The surface covered by this 67-residue minibinder consists of a stretch of β-strand and the neighbouring helices and loops, with aromatic and aliphatic side chains set among polar and charged ones. It belongs to the long-chain acyl-CoA thioesterase FadM from Candidatus Cloacimonadota.

Target sequence: MIFEFRKRIYGYECDVYGHLNNANYLQILECARSEAMLEMDMSITRMRERNLQIFIRSFSLDYRKAIDLEEVIIVRSWYDKLTRVKGHWIQEILNSRQELCFRAEMIVVFASEGRSQRLPQDVYELFLSYKEPASDADPER

Starting binder: GEISLSYDKATGTLTARSDSYAVLVAAASLAGAKKPRKIEFEFDFPQMGRPKKSAREYVKIIREALQ

All structures and outcomes here are model predictions, untested by experiment. Each trial was made from, and compared with, the best design so far, called the reference. The first reference was the starting binder, which could not be placed reliably on the target.

## Trial 1: Gln47

Changing Gln47 to Glu brought a decline in predicted affinity. It added negative charge to a binder loop, but neither design had a dependable pose from which to read a cause.

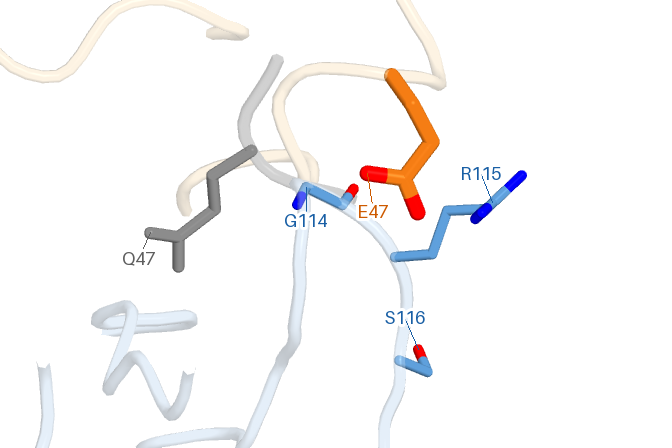
Gln47 to Glu near target Gly114, Arg115 and Ser116, with the old binder laid onto the new pose (old side chain gray, new one orange, target residues blue). Each close-up shows one of several predicted models, with close polar atoms joined by dashes; some don't hold up in repeat predictions, and the text doesn't count them.

## Trial 2: Ile39

Ile39 to Trp was predicted to make the binder bind worse. A bulky indole replaced a branched aliphatic side chain in its third strand. Placement remained uncertain, so no contact explained the loss.

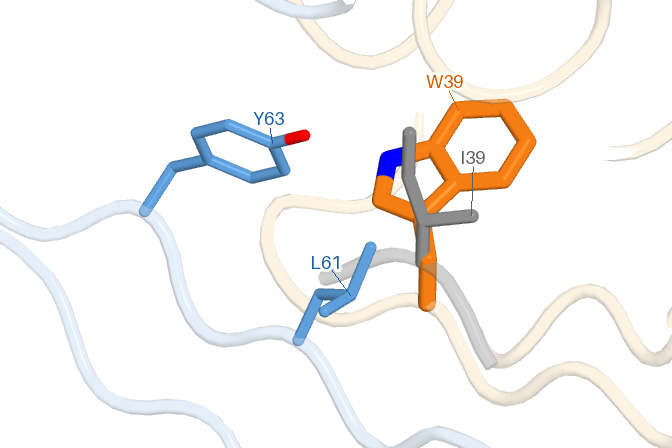
Ile39 to Trp, with target Leu61 and Tyr63.

## Trial 3: Arg37, Lys38 and Gln47

Introducing Arg37 to Tyr, Lys38 to Pro and Gln47 to Glu decreased computed affinity. The binder lost positive charge where a loop enters its third strand, and proline removed a backbone NH. There was still no trustworthy pose to interpret.

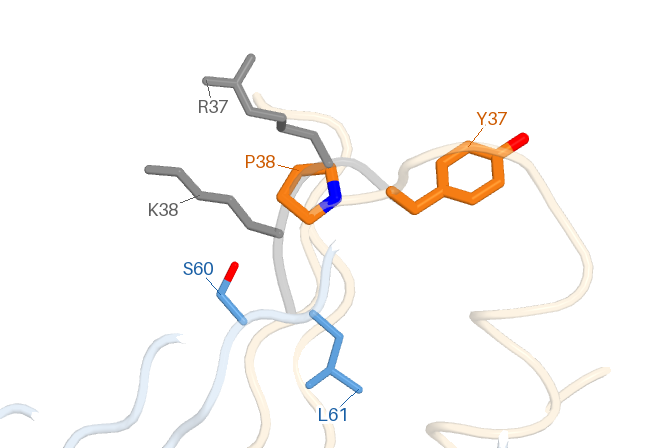
Arg37 to Tyr and Lys38 to Pro near target Ser60 and Leu61, with the old binder laid onto the new pose.

## Trial 4: Arg37

The Arg37 to Thr variant was predicted to bind far better and became the reference. The binder now had a defined pose, with loop residue Thr37 making a backbone hydrogen bond to the backbone of target Tyr63. Its third strand paired with the target strand at Phe59 and Leu61, and its first helix lay against target Leu26 and Phe59. A backbone bond does not require threonine, so the contact alone did not explain the gain.

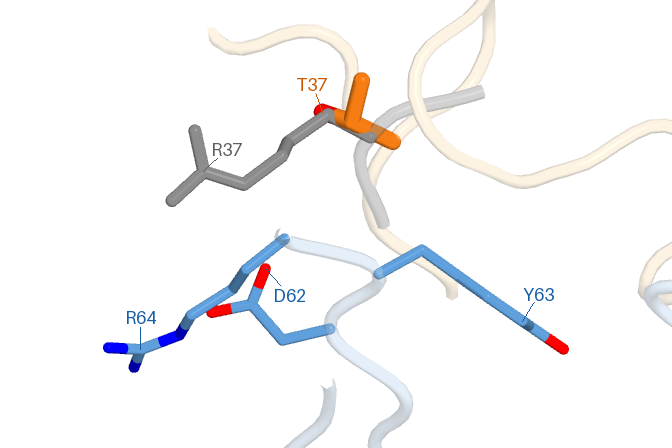
Arg37 to Thr, with target Asp62, Tyr63 and Arg64.

## Trial 5: Ser29, Ile39 and Pro46

With Ser29 to Phe, Ile39 to Leu and Pro46 to Ala, predicted affinity fell steeply, and the pose became uncertain. In the reference, binder Ile39 had paired backbones with target Leu61 and rested against it. Binder Ser29, in the first helix, had grazed target Asn22 and Ala23, and loop residue Pro46 had grazed target Gly114. Extra helix bulk, a reshaped strand side chain or a looser loop could each have contributed.

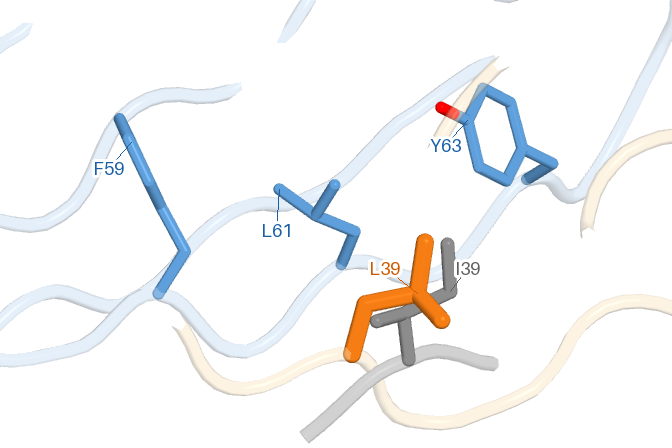
Ile39 to Leu, with target Phe59, Leu61 and Tyr63.

## Trial 6: Phe41 and Glu42

Phe41 to Asp and Glu42 to Gln made modelled binding far worse, leaving no reliable placement. Binder Phe41 had shared a backbone hydrogen bond with target Phe59, while Glu42 had only brushed target Arg57 and Ser58. Aspartate is a poor strand former and may have undermined the pairing, though it was not tried alone.

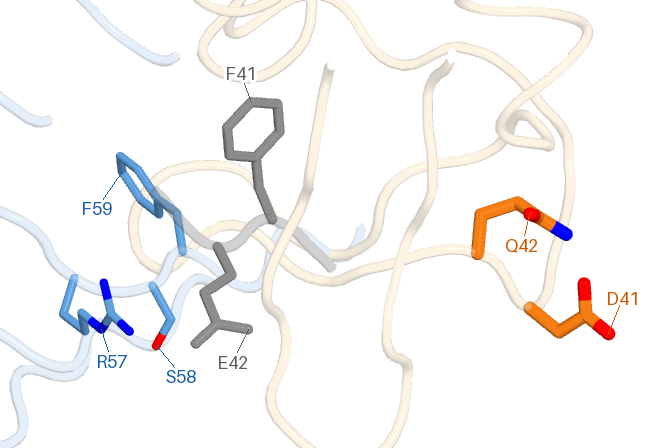
Phe41 to Asp and Glu42 to Gln near target Arg57, Ser58 and Phe59, with the variant laid onto the earlier pose.

## Trial 7: Ser29 and Phe45

Introducing Ser29 to Ala and Phe45 to Val greatly decreased predicted affinity. Binder Phe45 had reached from a loop to target Phe55, Val109, Ala111 and Arg115, whereas valine made no lasting contact. Binder Ala29 still skimmed target Ala23, against which binder Ala28 gained packing. The lost aromatic contacts were the most visible difference, but the paired changes did not establish them as the cause.

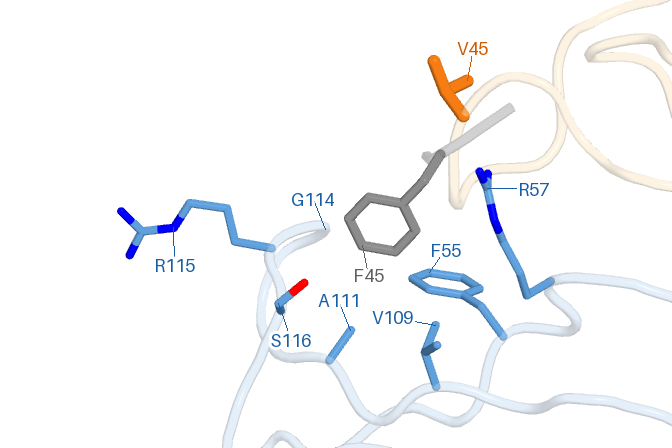
Phe45 to Val, with target residues including Phe55, Val109, Ala111 and Arg115.

## Trial 8: Leu24 and Gln47

The variant with Leu24 to His and Gln47 to Trp was predicted to bind far worse and had no dependable pose. Binder Leu24 had sat against target Leu26 and Phe59, and binder Gln47 against target Phe55. A polar imidazole may have suited the hydrophobic patch poorly, or tryptophan may have been too large for the loop.

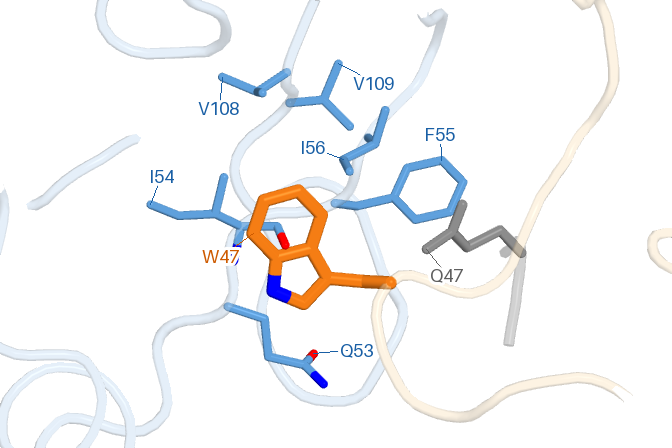
Gln47 to Trp near target Ile54, Phe55, Ile56 and Val109, with the variant laid onto the earlier pose.

## Trial 9: Ala31 and Phe45

Ala31 to Gln with Phe45 to Pro improved predicted affinity, and both loop changes were carried forward. Binder Ala31 had hydrogen-bonded through its backbone to target Asn22 and leaned on Tyr63; glutamine only grazed target Asp15 and Asn21. Binder Pro45 held no steady contact. Elsewhere, binder Ala28 gained packing against target Ala23, and binder Ile39 against target Tyr63.

The benefit may therefore have come indirectly, from better seating of the helix and strand. The aromatic contacts of binder Phe45 were dispensable in this combination.

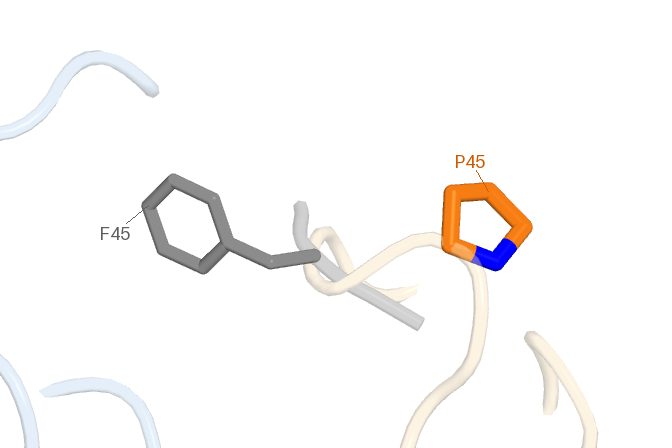
Phe45 to Pro, with the old binder laid onto the new pose and no target residue close enough to draw.

## Trial 10: Ser54

Ser54 to Pro made essentially no difference to modelled binding and was not kept. Neither residue at this binder loop position engaged the target consistently. Binder Pro46 gained packing against target Phe55 while binder Ile39 lost it against target Tyr63, possibly an even exchange.

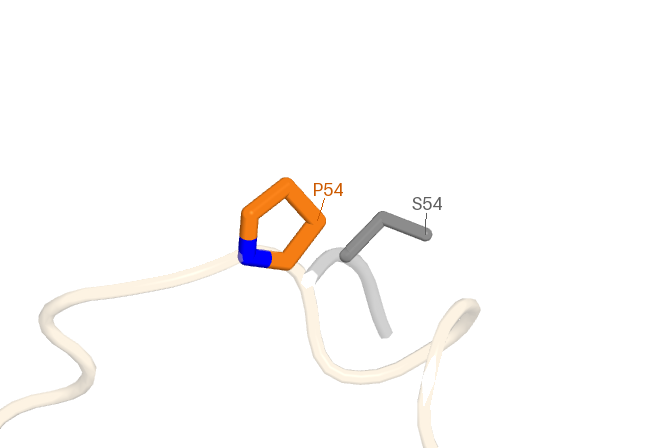
Ser54 to Pro, with the old binder laid onto the new pose and no target residue near enough to show.

## Trial 11: Val25, Ala28 and Glu40

Introducing Val25 to Ile, Ala28 to Ser and Glu40 to Ile decreased computed affinity. Binder Glu40 had hydrogen-bonded to target Ser60 and packed against it; isoleucine, lacking a polar group, only brushed that region. Binder Ser28 kept its contacts with target Ala23 but not Asn22, and Ile25 stayed as marginal as valine. Binder Lys38 also lost its packing against target Asp62. Any of these losses could have mattered.

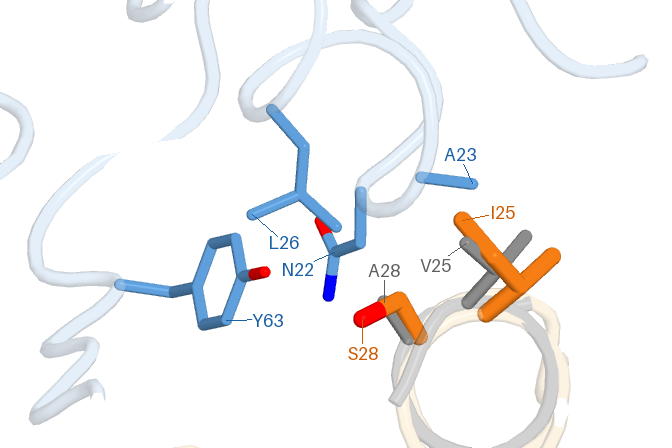
Ala28 to Ser and Val25 to Ile, with target Asn22, Ala23, Leu26 and Tyr63.

## Trial 12: Lys35, Thr37 and Glu40

The variant with Lys35 to Pro, Thr37 to Arg and Glu40 to Asn was predicted to bind far worse. Binder Arg37 kept the backbone pairing with target Tyr63, adding a hydrogen bond to that backbone and a salt bridge with target Asp62. Binder Asn40 still bonded to target Ser60 but no longer packed there, and binder Ile39 lost its packing with target Tyr63. Like lysine, binder Pro35 merely grazed target Asn22. These mixed shifts did not readily explain so large a fall.

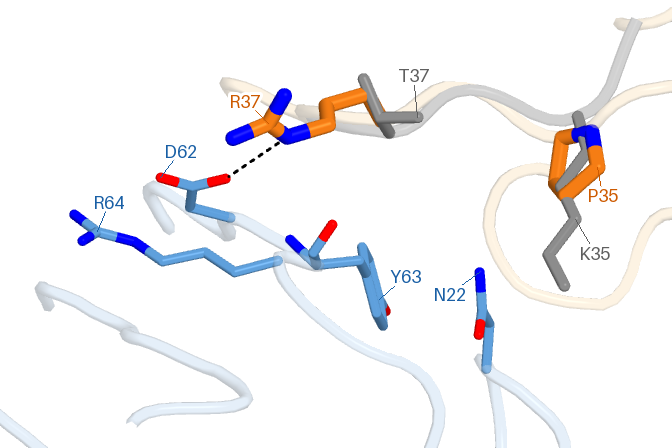
Thr37 to Arg and Lys35 to Pro, with target Asn22, Asp62, Tyr63 and Arg64.

## Trial 13: Val25, Glu42 and Phe43

With Val25 to Phe, Glu42 to Tyr and Phe43 to Glu, predicted affinity declined. Binder Phe25 now pressed against target Leu26, and Tyr42 retained packing with target Ser58. Binder Glu43 lost contact with target Ile56 but added a salt bridge to its contacts with target Arg57, while binder Tyr21 gained a hydrogen bond to the target Ile56 backbone. The cost of desolvating a charge may have outweighed these gains, although no change was isolated.

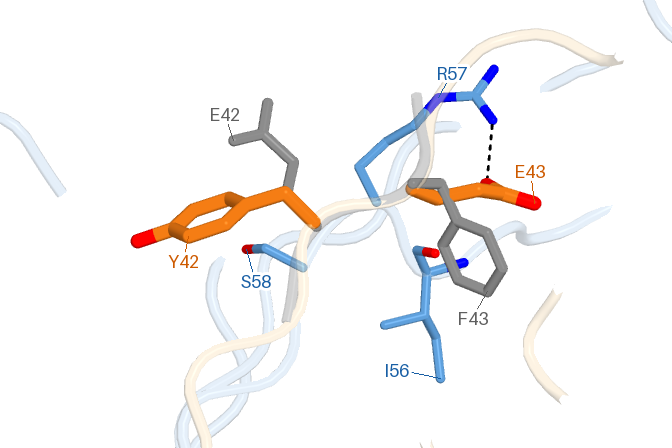
Phe43 to Glu and Glu42 to Tyr, with target Ile56, Arg57 and Ser58.

## Trial 14: Thr37, Phe43 and Ser54

Thr37 to Arg, Phe43 to Leu and Ser54 to Pro made modelled binding better, and all entered the reference. Binder Arg37 retained the backbone bond with target Tyr63 and formed a salt bridge with target Asp62, despite lying near the like charge of target Arg64. Binder Leu43 kept the backbone bond with target Arg57 but gave up packing against it and Ile56. Binder Pro54 had no steady contact and had been neutral alone. The salt bridge plausibly helped, but it had also appeared in trial 12, so it did not guarantee a gain.

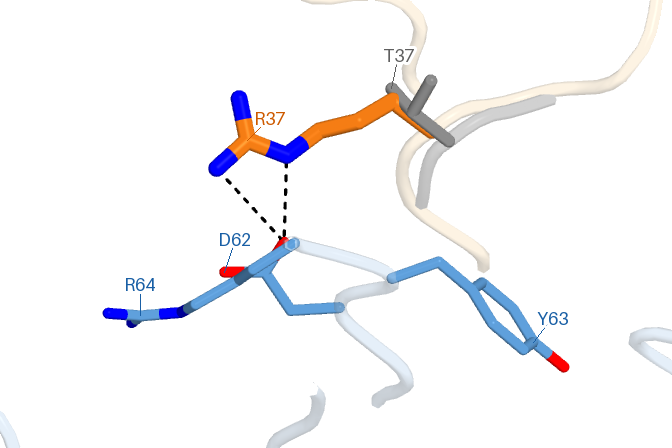
Thr37 to Arg, with target Asp62, Tyr63 and Arg64.

## Trial 15: Gln47

Introducing Gln47 to Asn decreased predicted affinity. Binder Gln47 had shared a backbone hydrogen bond with target Ile56; asparagine rested against target Phe55 instead. Binder Tyr21 gained packing with target Phe59, but the salt bridge from binder Arg50 to target Glu30 disappeared. Removing one methylene apparently shifted the loop away from its polar partners.

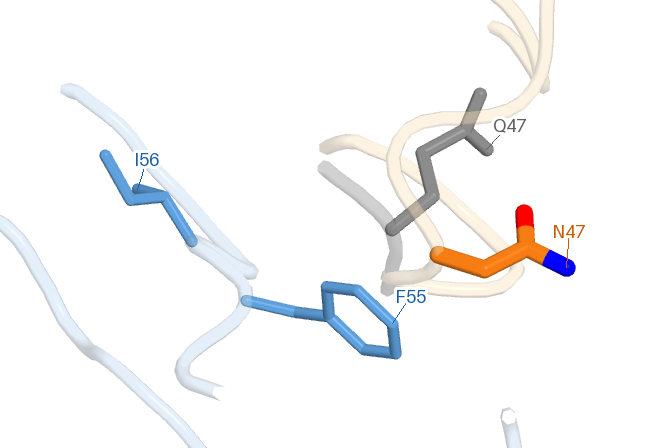
Gln47 to Asn, with target Phe55 and Ile56.

## Trial 16: Ala28

The Ala28 to Val variant was predicted to bind about as well and was not adopted. This binder helix position kept its backbone bond and packing with target Ala23, while trading target Asn22 for Leu26. There seemed to be room for a slightly larger nonpolar group, without a net benefit.

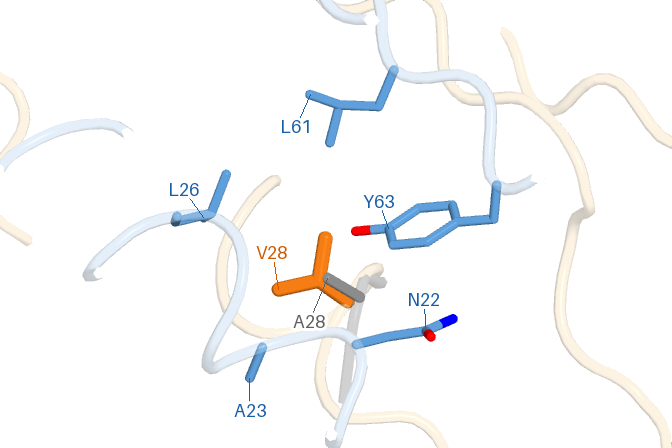
Ala28 to Val, with target Asn22, Ala23, Leu26, Leu61 and Tyr63.

## Trial 17: Leu43

Leu43 to Arg brought a large decline in computed affinity. Binder Arg43 kept the backbone bond with target Arg57 and reached target Phe55, and binder Phe41 gained packing with target Phe59. However, binder Pro46 lost its packing against target Arg57, and binder Arg37 lost both its salt bridge to target Asp62 and its proximity to Arg64. Positive charge beside target Arg57 may have disturbed the fit along the strand.

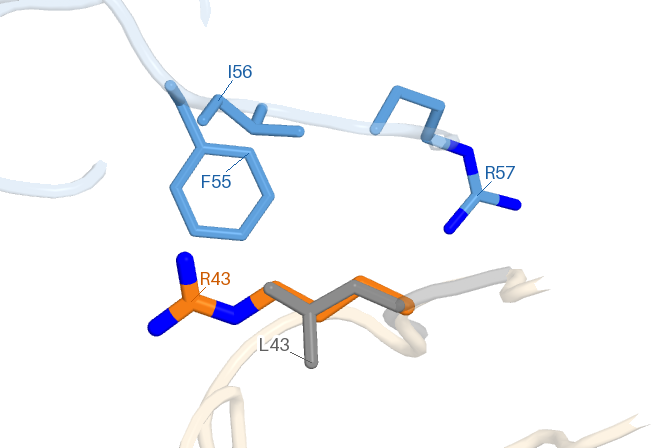
Leu43 to Arg, with target Phe55, Ile56 and Arg57.

## Trial 18: Leu24

Leu24 to His was predicted to make binding far worse, and the binder could no longer be placed reliably. Leucine had nestled against target Leu26 and Phe59, a nonpolar patch that probably offered little to histidine's polar ring. Unlike trial 8, this trial isolated the change and showed it was enough to unsettle the pose.

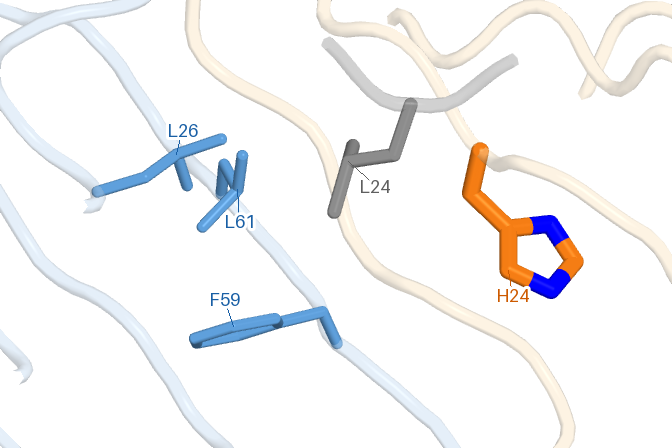
Leu24 to His near target Leu26, Phe59 and Leu61, with the variant laid onto the earlier pose.

## The resulting design

The best design came from trial 14 and was predicted to bind far better than the start, with a confidently modelled interface. It carried Ala31 to Gln, Phe43 to Leu, Phe45 to Pro and Ser54 to Pro, while position 37 had returned to its original arginine.

Final binder: GEISLSYDKATGTLTARSDSYAVLVAAASLQGAKKPRKIEFELDPPQMGRPKKPAREYVKIIREALQ

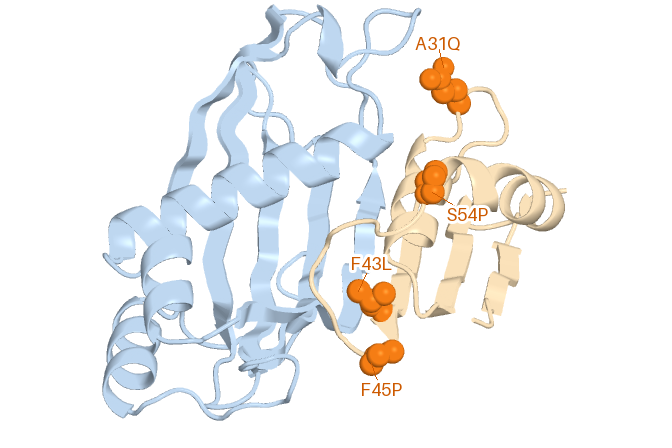
The whole final complex, with the target pale blue, the binder pale orange and side chains that differ from the start as orange spheres.

## What the target wants

The predictions favored a binder that paired with the target strand, with the backbones of binder residues 37, 39, 41 and 43 bonded to target Tyr63, Leu61, Phe59 and Arg57, respectively. Along it, the best design kept Ile39 against target Leu61 and Tyr63, a hydrogen-bonding Glu40 at target Ser60, and strand-compatible hydrophobic residues at 41 and 43. Either threonine or arginine served at 37, depending on the surrounding sequence.

Beside the strand, they favored a hydrophobic binder Leu24 against target Leu26 and Phe59, and a small nonpolar residue at 28 against target Ala23. Glutamine was preferred at binder position 47, in a loop whose backbone bonded to target Ile56 and whose Met48 and Arg50 met target Phe55 and Glu30.

Single changes argued against histidine at 24, arginine at 43 and asparagine at 47, and, without a reliable pose, against tryptophan at 39 and glutamate at 47. Acidic residues at 41 or 43 and replacements for Glu40 were disfavored too, but were tried only in combinations. An added salt bridge or packing contact did not by itself signal better predicted binding.